Researcher: The target is a DUF1488 domain-containing protein from Ferrimonas, possibly a single domain of it, and the binder is a nanobody.

Target: MNQQILFNDLLDIKWQQGTVAFSAQWGGSSVLCLIGIDQLAKRSGQTIGNAEQAGVVFEQLRFELEEEAEILIEDEAFDAQGRIWLGHPAC

Starting nanobody: QVQLQESGGGLVQAGGSLRLSCAASGRTSRINTMGWFRQAPGKEREFVAAVVWSDGTTYYADSVKGRFTISRDNAKNTVFLQMNSLKPEDTAVYYCAGKLVASGLLSEGWFYYWGKGTQVTVSS

Computed backbone of the complex, before any changes:
């Protein structure tokens, strides 16, 4: 009995909302993962001025971001909407 | 899922010492690296020190190297920061933080869990 976590490589970058979303399959269920563009900038030490740059920075950090998301999924650290945030939500 | 609680802060004269503790509770087995950050009034939060939980590897900011020592007690899920030769510029709120991944940087963005902080005030 093994619930593998498999990430696809598609990104949904919502520049106006300041988020990058990516998804994983966990035991046949889809899990939405999100990270704030401000958080990407903090983690990379880079300035991000548009959606294209956000995608580039995400790809530079993808391995680390997916590793963190995997840990959070395994810990079932979902928010009220069943999503995984890779940083503190902006609230 | 993880709670971090700092203790040991207080008022101390320049040249003195303090020892901060950070107790981790909850699902702490997922934490790769524990660290300390500090924030002085009007300044951005800055890295102080970190220790990799599994092998004890330590890292220090240049400003504290030689004066501060980070250590861990695996049995108690506790991390310590021994602060010697304290200076007024060490005055800040000190935060304990936990990083989940082995990779990434030791900047605050990579630390997922945070304590509420403990005040350290160094008087002249």

What does the site look like?

Modeller: It is mostly helical. One stretch of the target presents basic Lys42 and Arg43. Another mixes acidic Glu64, Glu67, Glu68, Glu74 and Asp75 with hydrophobic Leu61, Leu65, Ile71 and Leu72, and loops border the site. The nanobody starts out using CDR3 and part of CDR1. Numbering is sequential along each chain, with no antibody scheme. All structures and binding effects here are inferred by computation, and none is observed.

Researcher: The first candidate changes the nanobody's CDR1 and CDR3 with Arg27Ser/Leu105Arg. How does it fare?

Modeller: The calculation favors it, and it becomes the baseline. Position 27 gives up its salt bridge to the target's Asp75. Meanwhile Leu105, which only grazes the target's Arg43, becomes an arginine paired with Glu64. That new charge pair plausibly outweighs the lost one, though neither replacement is tested alone.

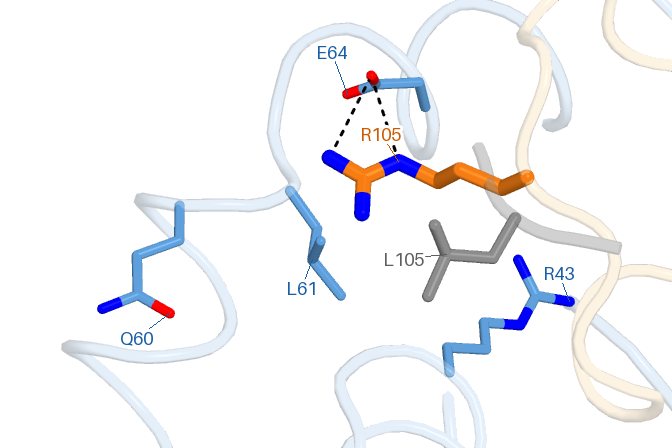
Leu105Arg near Arg43 and Glu64, with the old side chain gray, the new one orange and target residues blue. These views use one predicted model apiece and draw its polar contacts as dashes; the description keeps to bonds found in a majority of the models.

Researcher: What about Gly109Leu, in CDR3?

Modeller: It is strongly disfavored. The glycine hydrogen-bonds through its backbone to the target's Arg43, and with leucine the complex cannot be placed reliably. A bulky side chain probably lacks room so close to the helix.

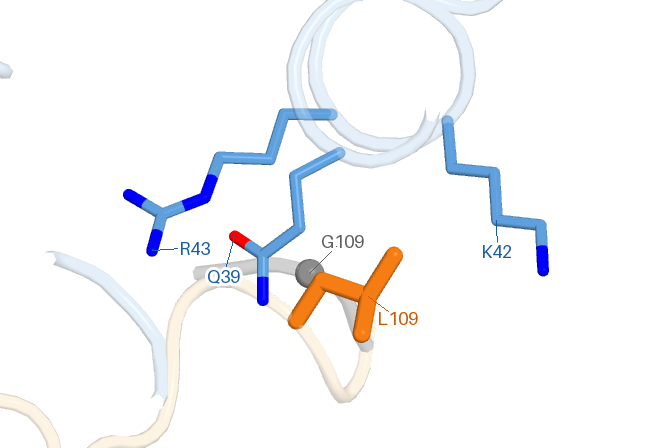
Gly109Leu beside the target's Gln39, Lys42 and Arg43.

Researcher: And Gly109Gln/Tyr112Gln, both in CDR3?

Modeller: The calculation disfavors this heavily too. No dependable arrangement emerges to replace Gly109's bond to Arg43 or Tyr112's contact with the target's Leu72 and Gly87. Crowding at 109 or losing the aromatic ring could each be responsible.

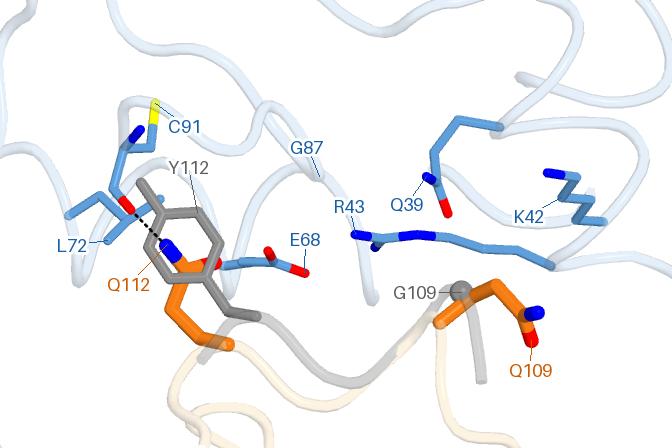
Gly109Gln/Tyr112Gln with the target's Lys42, Arg43, Leu72 and Gly87.

Researcher: What does Gly109Ser do?

Modeller: This candidate is favored and takes over as the baseline. Serine keeps the backbone bond to Arg43 and also rests against Lys42 and Arg43. It seems small enough to add contact without crowding. The gain comes despite lost salt bridges from the nanobody's Arg30 to Asp75 and from its Glu108 to Lys42.

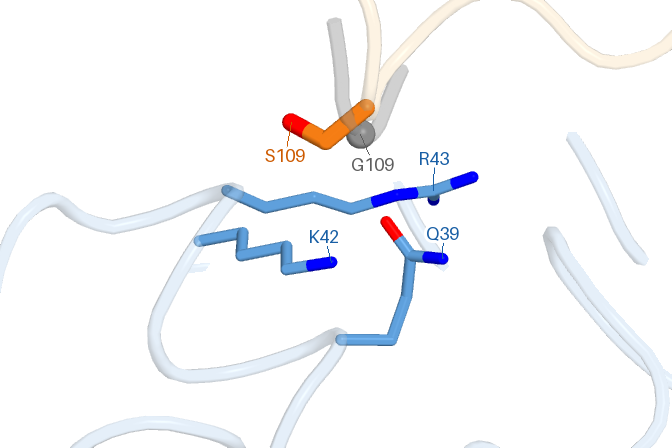
Gly109Ser next to the target's Gln39, Lys42 and Arg43.

Researcher: How about Val101Pro/Tyr112Lys, in CDR3?

Modeller: It is disfavored by a wide margin, and its placement is uncertain. In the baseline, Val101 lies against the target's Glu67 and Glu68, and Tyr112 against Leu72, Leu86 and Gly87. Proline may distort the loop, while lysine is a poor substitute for a ring on a hydrophobic patch.

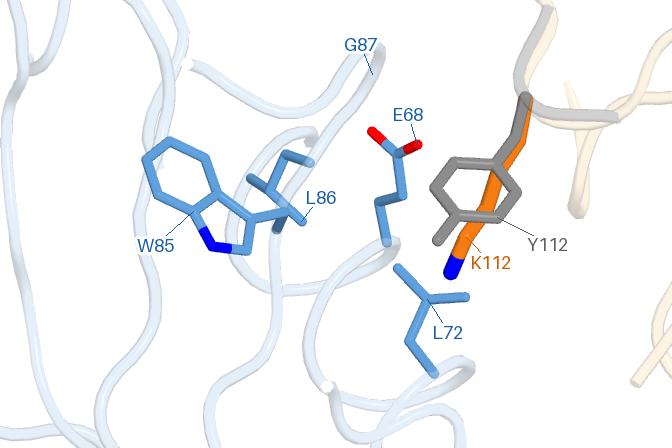
Tyr112Lys, laid onto the earlier design's pose, near the target's Leu72, Leu86 and Gly87.

Researcher: What comes of Arg30Val/Val101Tyr, spanning CDR1 and CDR3?

Modeller: The calculation strongly disfavors it. Valine at 30 touches the target's Ile71 and Asp75 but cannot keep arginine's salt bridge to Glu74. Tyr101 leaves Glu67 and Glu68 and merely brushes Ile71. The nanobody's Ala102 also loses its backbone bond to Glu67, and Trp110 its bond to Arg43 and contact with Leu65, suggesting that the large ring displaces CDR3.

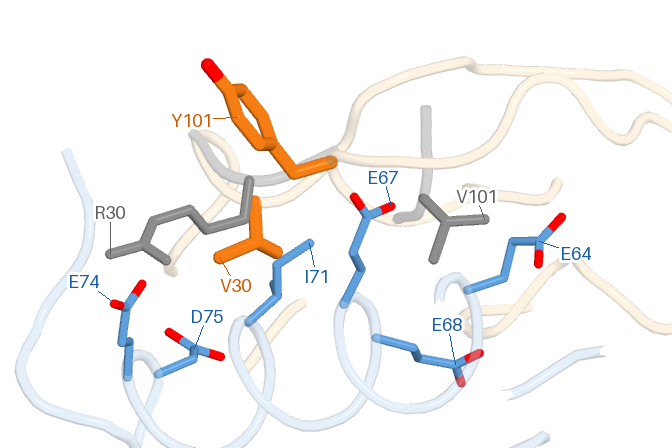
Arg30Val/Val101Tyr along the target's Glu67, Glu68, Ile71, Glu74 and Asp75.

Researcher: And Val101Leu/Trp110Val, within CDR3?

Modeller: That is heavily disfavored, with no trustworthy model of the complex. The baseline's Trp110 nestles among the target's Arg43, Leu61, Glu64 and Leu65 and hydrogen-bonds to the Arg43 backbone. Valine has neither that reach nor a side-chain donor. Leucine may also fit less well against Glu67 and Glu68.

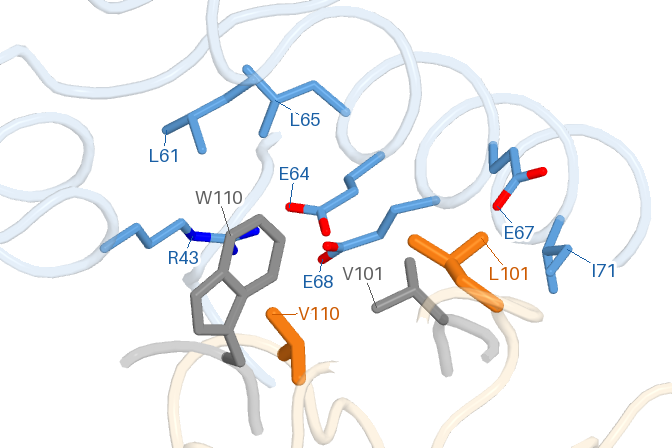
Val101Leu/Trp110Val with the target's Arg43, Leu61, Leu65, Glu67 and Glu68.

Researcher: Suppose those positions take Val101His/Trp110Tyr?

Modeller: Again the calculation strongly disfavors the pair and settles on no clear arrangement. Tyrosine is aromatic, but its ring is smaller and its donor sits elsewhere, so it may not reproduce tryptophan's fit by Arg43. Histidine's share in the loss cannot be separated out.

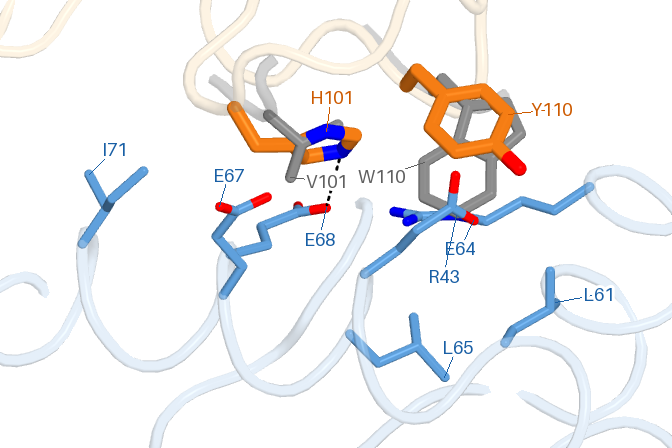
Val101His/Trp110Tyr near the target's Arg43, Leu61, Glu64, Glu67 and Glu68.

Researcher: Where does Arg105Asp/Tyr112Arg stand?

Modeller: It is disfavored, though less severely. Asp105 forms no lasting contact in place of the salt bridge to Glu64. Arg112 keeps Leu72 and bonds to the backbone of the target's Trp85, but leaves Leu86 and Gly87. The nanobody's Ser103 gains a bond to Glu67 as Ala102 loses its own, and Trp110 loses its Arg43 bond and Leu61 contact. The new polar links apparently fall short of compensating.

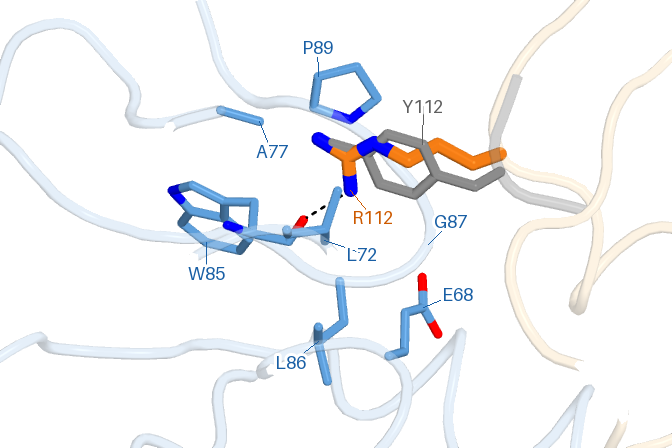
Tyr112Arg beside the target's Leu72, Trp85, Leu86 and Gly87.

Researcher: What happens with Ser109Thr/Tyr112Ala?

Modeller: The calculation disfavors it sharply. Thr109 retains the backbone bond to Arg43, while its side chain lies against Gln39 and Lys42. Ala112 makes a backbone bond to the target's His88 but abandons the Leu72 patch, and Trp110's hydrogen bond goes too. Removing the ring is a likely cause, although threonine may contribute.

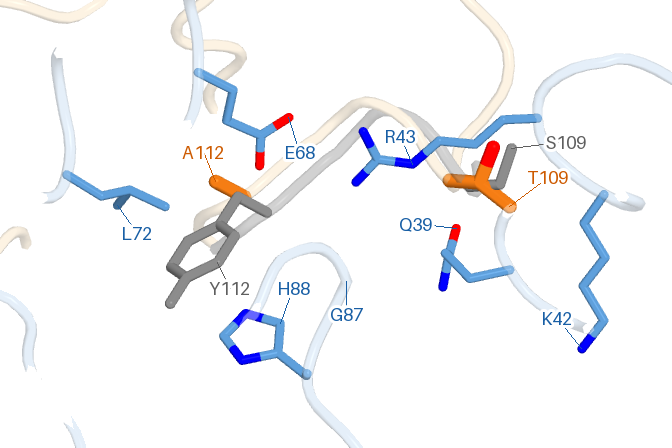
Ser109Thr/Tyr112Ala with the target's Gln39, Lys42, Arg43, Leu72 and His88.

Researcher: And Arg105Glu/Trp110Glu?

Modeller: It is strongly disfavored, and the nanobody finds no convincing position. Both replacements put negative charge near the target's Glu64, one removing a salt bridge and the other stripping the large ring from Leu61 and Leu65. Repulsion and lost hydrophobic burial are both plausible.

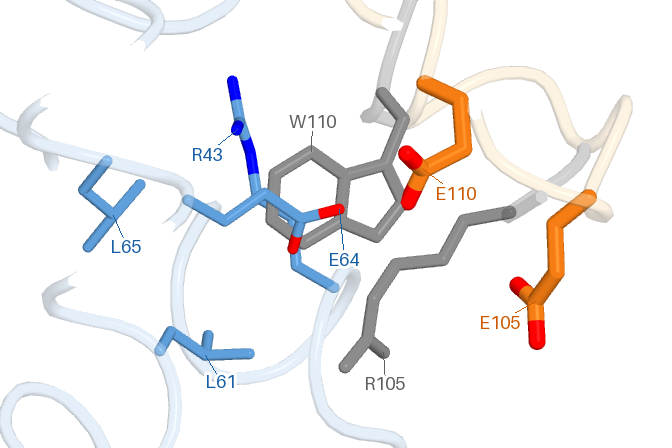
Arg105Glu/Trp110Glu around the target's Arg43, Leu61, Glu64 and Leu65.

Researcher: How does Ser103Thr/Arg105Glu compare, again in CDR3?

Modeller: It is neither favored nor disfavored, so the baseline stays. Glu105 has no persistent partner, but Thr103 sits against Glu64, which serine only skims, and bonds to Glu67. That may offset the lost salt bridge. Ala102 and Trp110 also lose their hydrogen bonds, and Trp110 its Leu65 contact, so the contacts do not fully explain the tie.

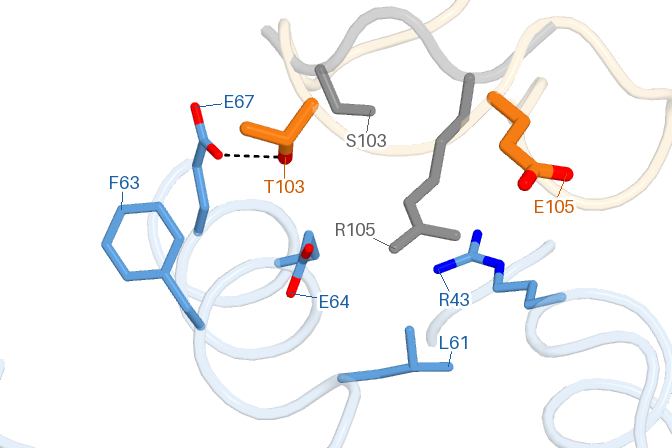
Ser103Thr/Arg105Glu near the target's Arg43, Glu64 and Glu67.

Researcher: What about Trp110Phe alone?

Modeller: The calculation disfavors it by a large margin. Phenylalanine still touches Arg43 but cannot hydrogen-bond to its backbone, and it no longer reaches Leu61, Glu64 or Leu65. Ala102's bond to Glu67 also disappears. This isolates position 110: aromatic character is not enough, and tryptophan's breadth and ring NH probably matter together.

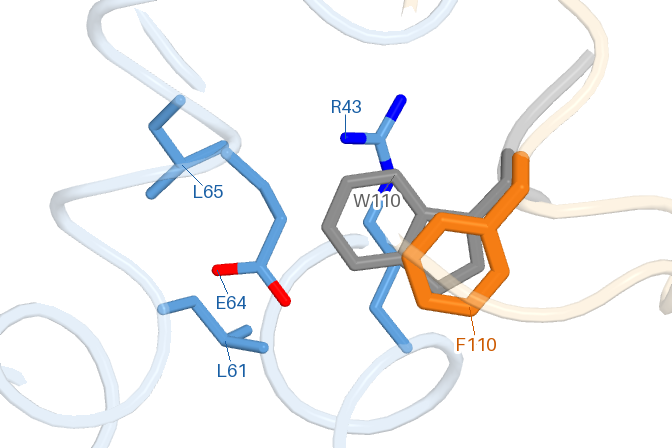
Trp110Phe among the target's Arg43, Leu61, Glu64 and Leu65.

Researcher: And Val101Gly/Tyr112Arg?

Modeller: This one is heavily disfavored. Glycine has only faint contact with Glu67 and Ile71, where valine sits firmly on Glu67 and Glu68. Arg112 stays on Leu72 and pairs with Glu68, and the nanobody's Arg30 regains Asp75. Those salt bridges seemingly cannot make up for the lost close fit.

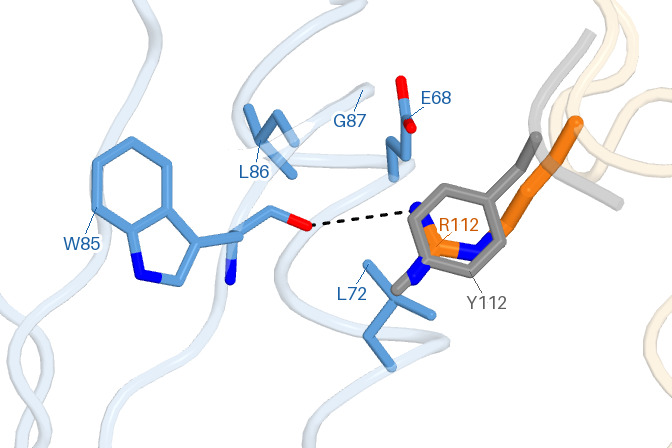
Tyr112Arg with the target's Glu68, Leu72, Leu86 and Gly87.

Researcher: How does Ser103Asn/Glu108Pro, in CDR3, come out?

Modeller: It is favored by the calculation and is carried forward as the baseline. The longer Asn103 turns a glancing contact with Glu64 into a hydrogen bond. Val101 now reaches Glu64 as well, while Tyr112 loses Gly87. Neither residue at 108 holds onto the target. Proline might steady the loop, but the credit cannot be divided.

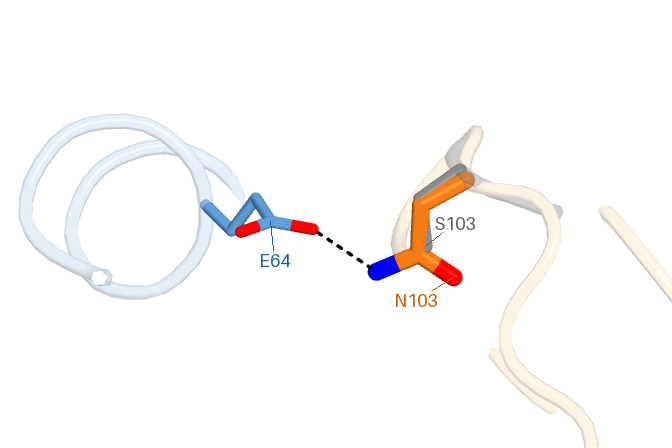
Ser103Asn beside the target's Glu64.

Researcher: What of Leu100Phe/Tyr112Trp, also in CDR3?

Modeller: The calculation strongly disfavors it. Phe100 meets the target's Ile71 and Leu72 just as leucine does, Trp112 extends from Leu72 to Leu86 and Gly87, and Arg30 again pairs with Asp75. Ala102 loses its bond to Glu67. The larger rings may shift the loop, but the contacts hardly explain so large a drop.

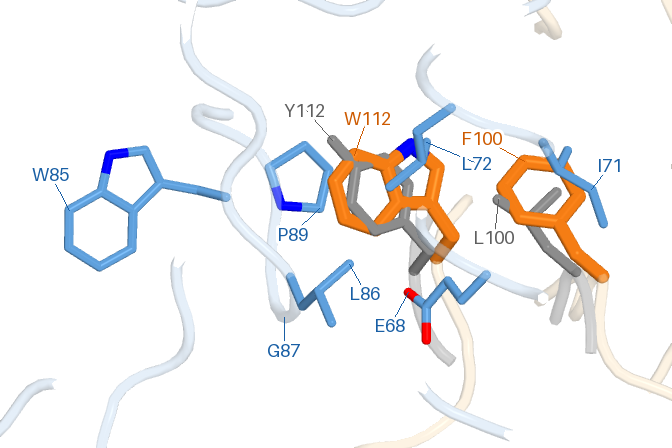
Leu100Phe/Tyr112Trp near the target's Ile71, Leu72, Leu86 and Gly87.

Researcher: And Asn103Asp/Trp110Lys?

Modeller: It is strongly disfavored, leaving the complex poorly defined. Aspartate swaps a hydrogen-bond donor for a like charge beside Glu64. Lysine, though complementary to that acid, presumably cannot cover Leu61 and Leu65 as tryptophan does.

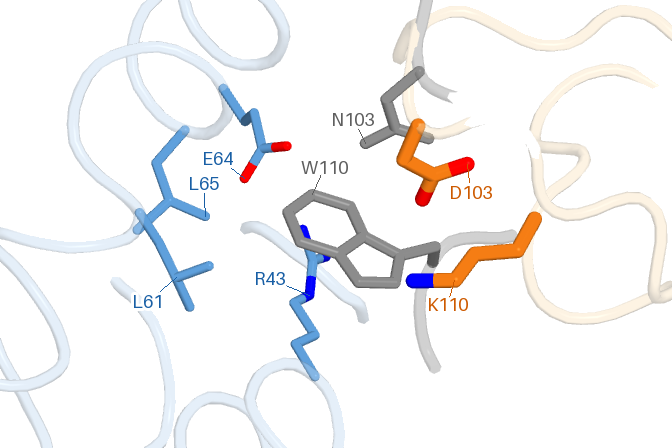
Asn103Asp/Trp110Lys with the target's Arg43, Leu61, Glu64 and Leu65.

Researcher: Which design is best overall?

Modeller: The one carrying Arg27Ser/Ser103Asn/Leu105Arg/Glu108Pro/Gly109Ser. The calculation strongly favors it over the start and is confident about its interface.

Final nanobody: QVQLQESGGGLVQAGGSLRLSCAASGSTSRINTMGWFRQAPGKEREFVAAVVWSDGTTYYADSVKGRFTISRDNAKNTVFLQMNSLKPEDTAVYYCAGKLVANGRLSPSWFYYWGKGTQVTVSS

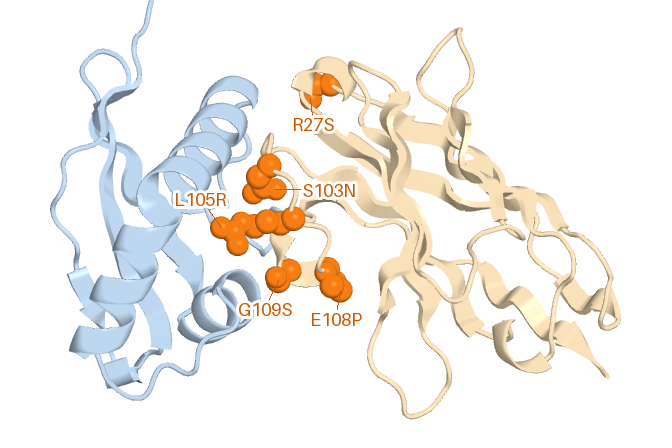
The whole final complex, with the target pale blue, the binder pale orange and side chains that differ from the start as orange spheres.

Researcher: So what does this target want from a binder?

Modeller: The predictions favor a CDR3 anchored by Trp110, which covers the target's Leu61 and Leu65 and bonds to the Arg43 backbone. Beside it, position 109 suits a small serine against Lys42 and Arg43. Leu100 and Tyr112 cover the hydrophobic Ile71 and Leu72 patch, while compact Val101 and the Ala102 backbone follow the acidic helix. Every candidate changing 100, 101 or 112 is disfavored, though each includes a second replacement.

The predictions also favor donors and positive charge facing the target's acids: Asn103 and Arg105 at Glu64, and Arg30 at Glu74. The Arg105 salt bridge appears replaceable, however, and extra salt bridges do not rescue a poorer fit. The changes to avoid are replacing Trp110, putting bulk at 109, enlarging 100 and 112 together and, more tentatively, reshaping Val101 or removing the ring at 112.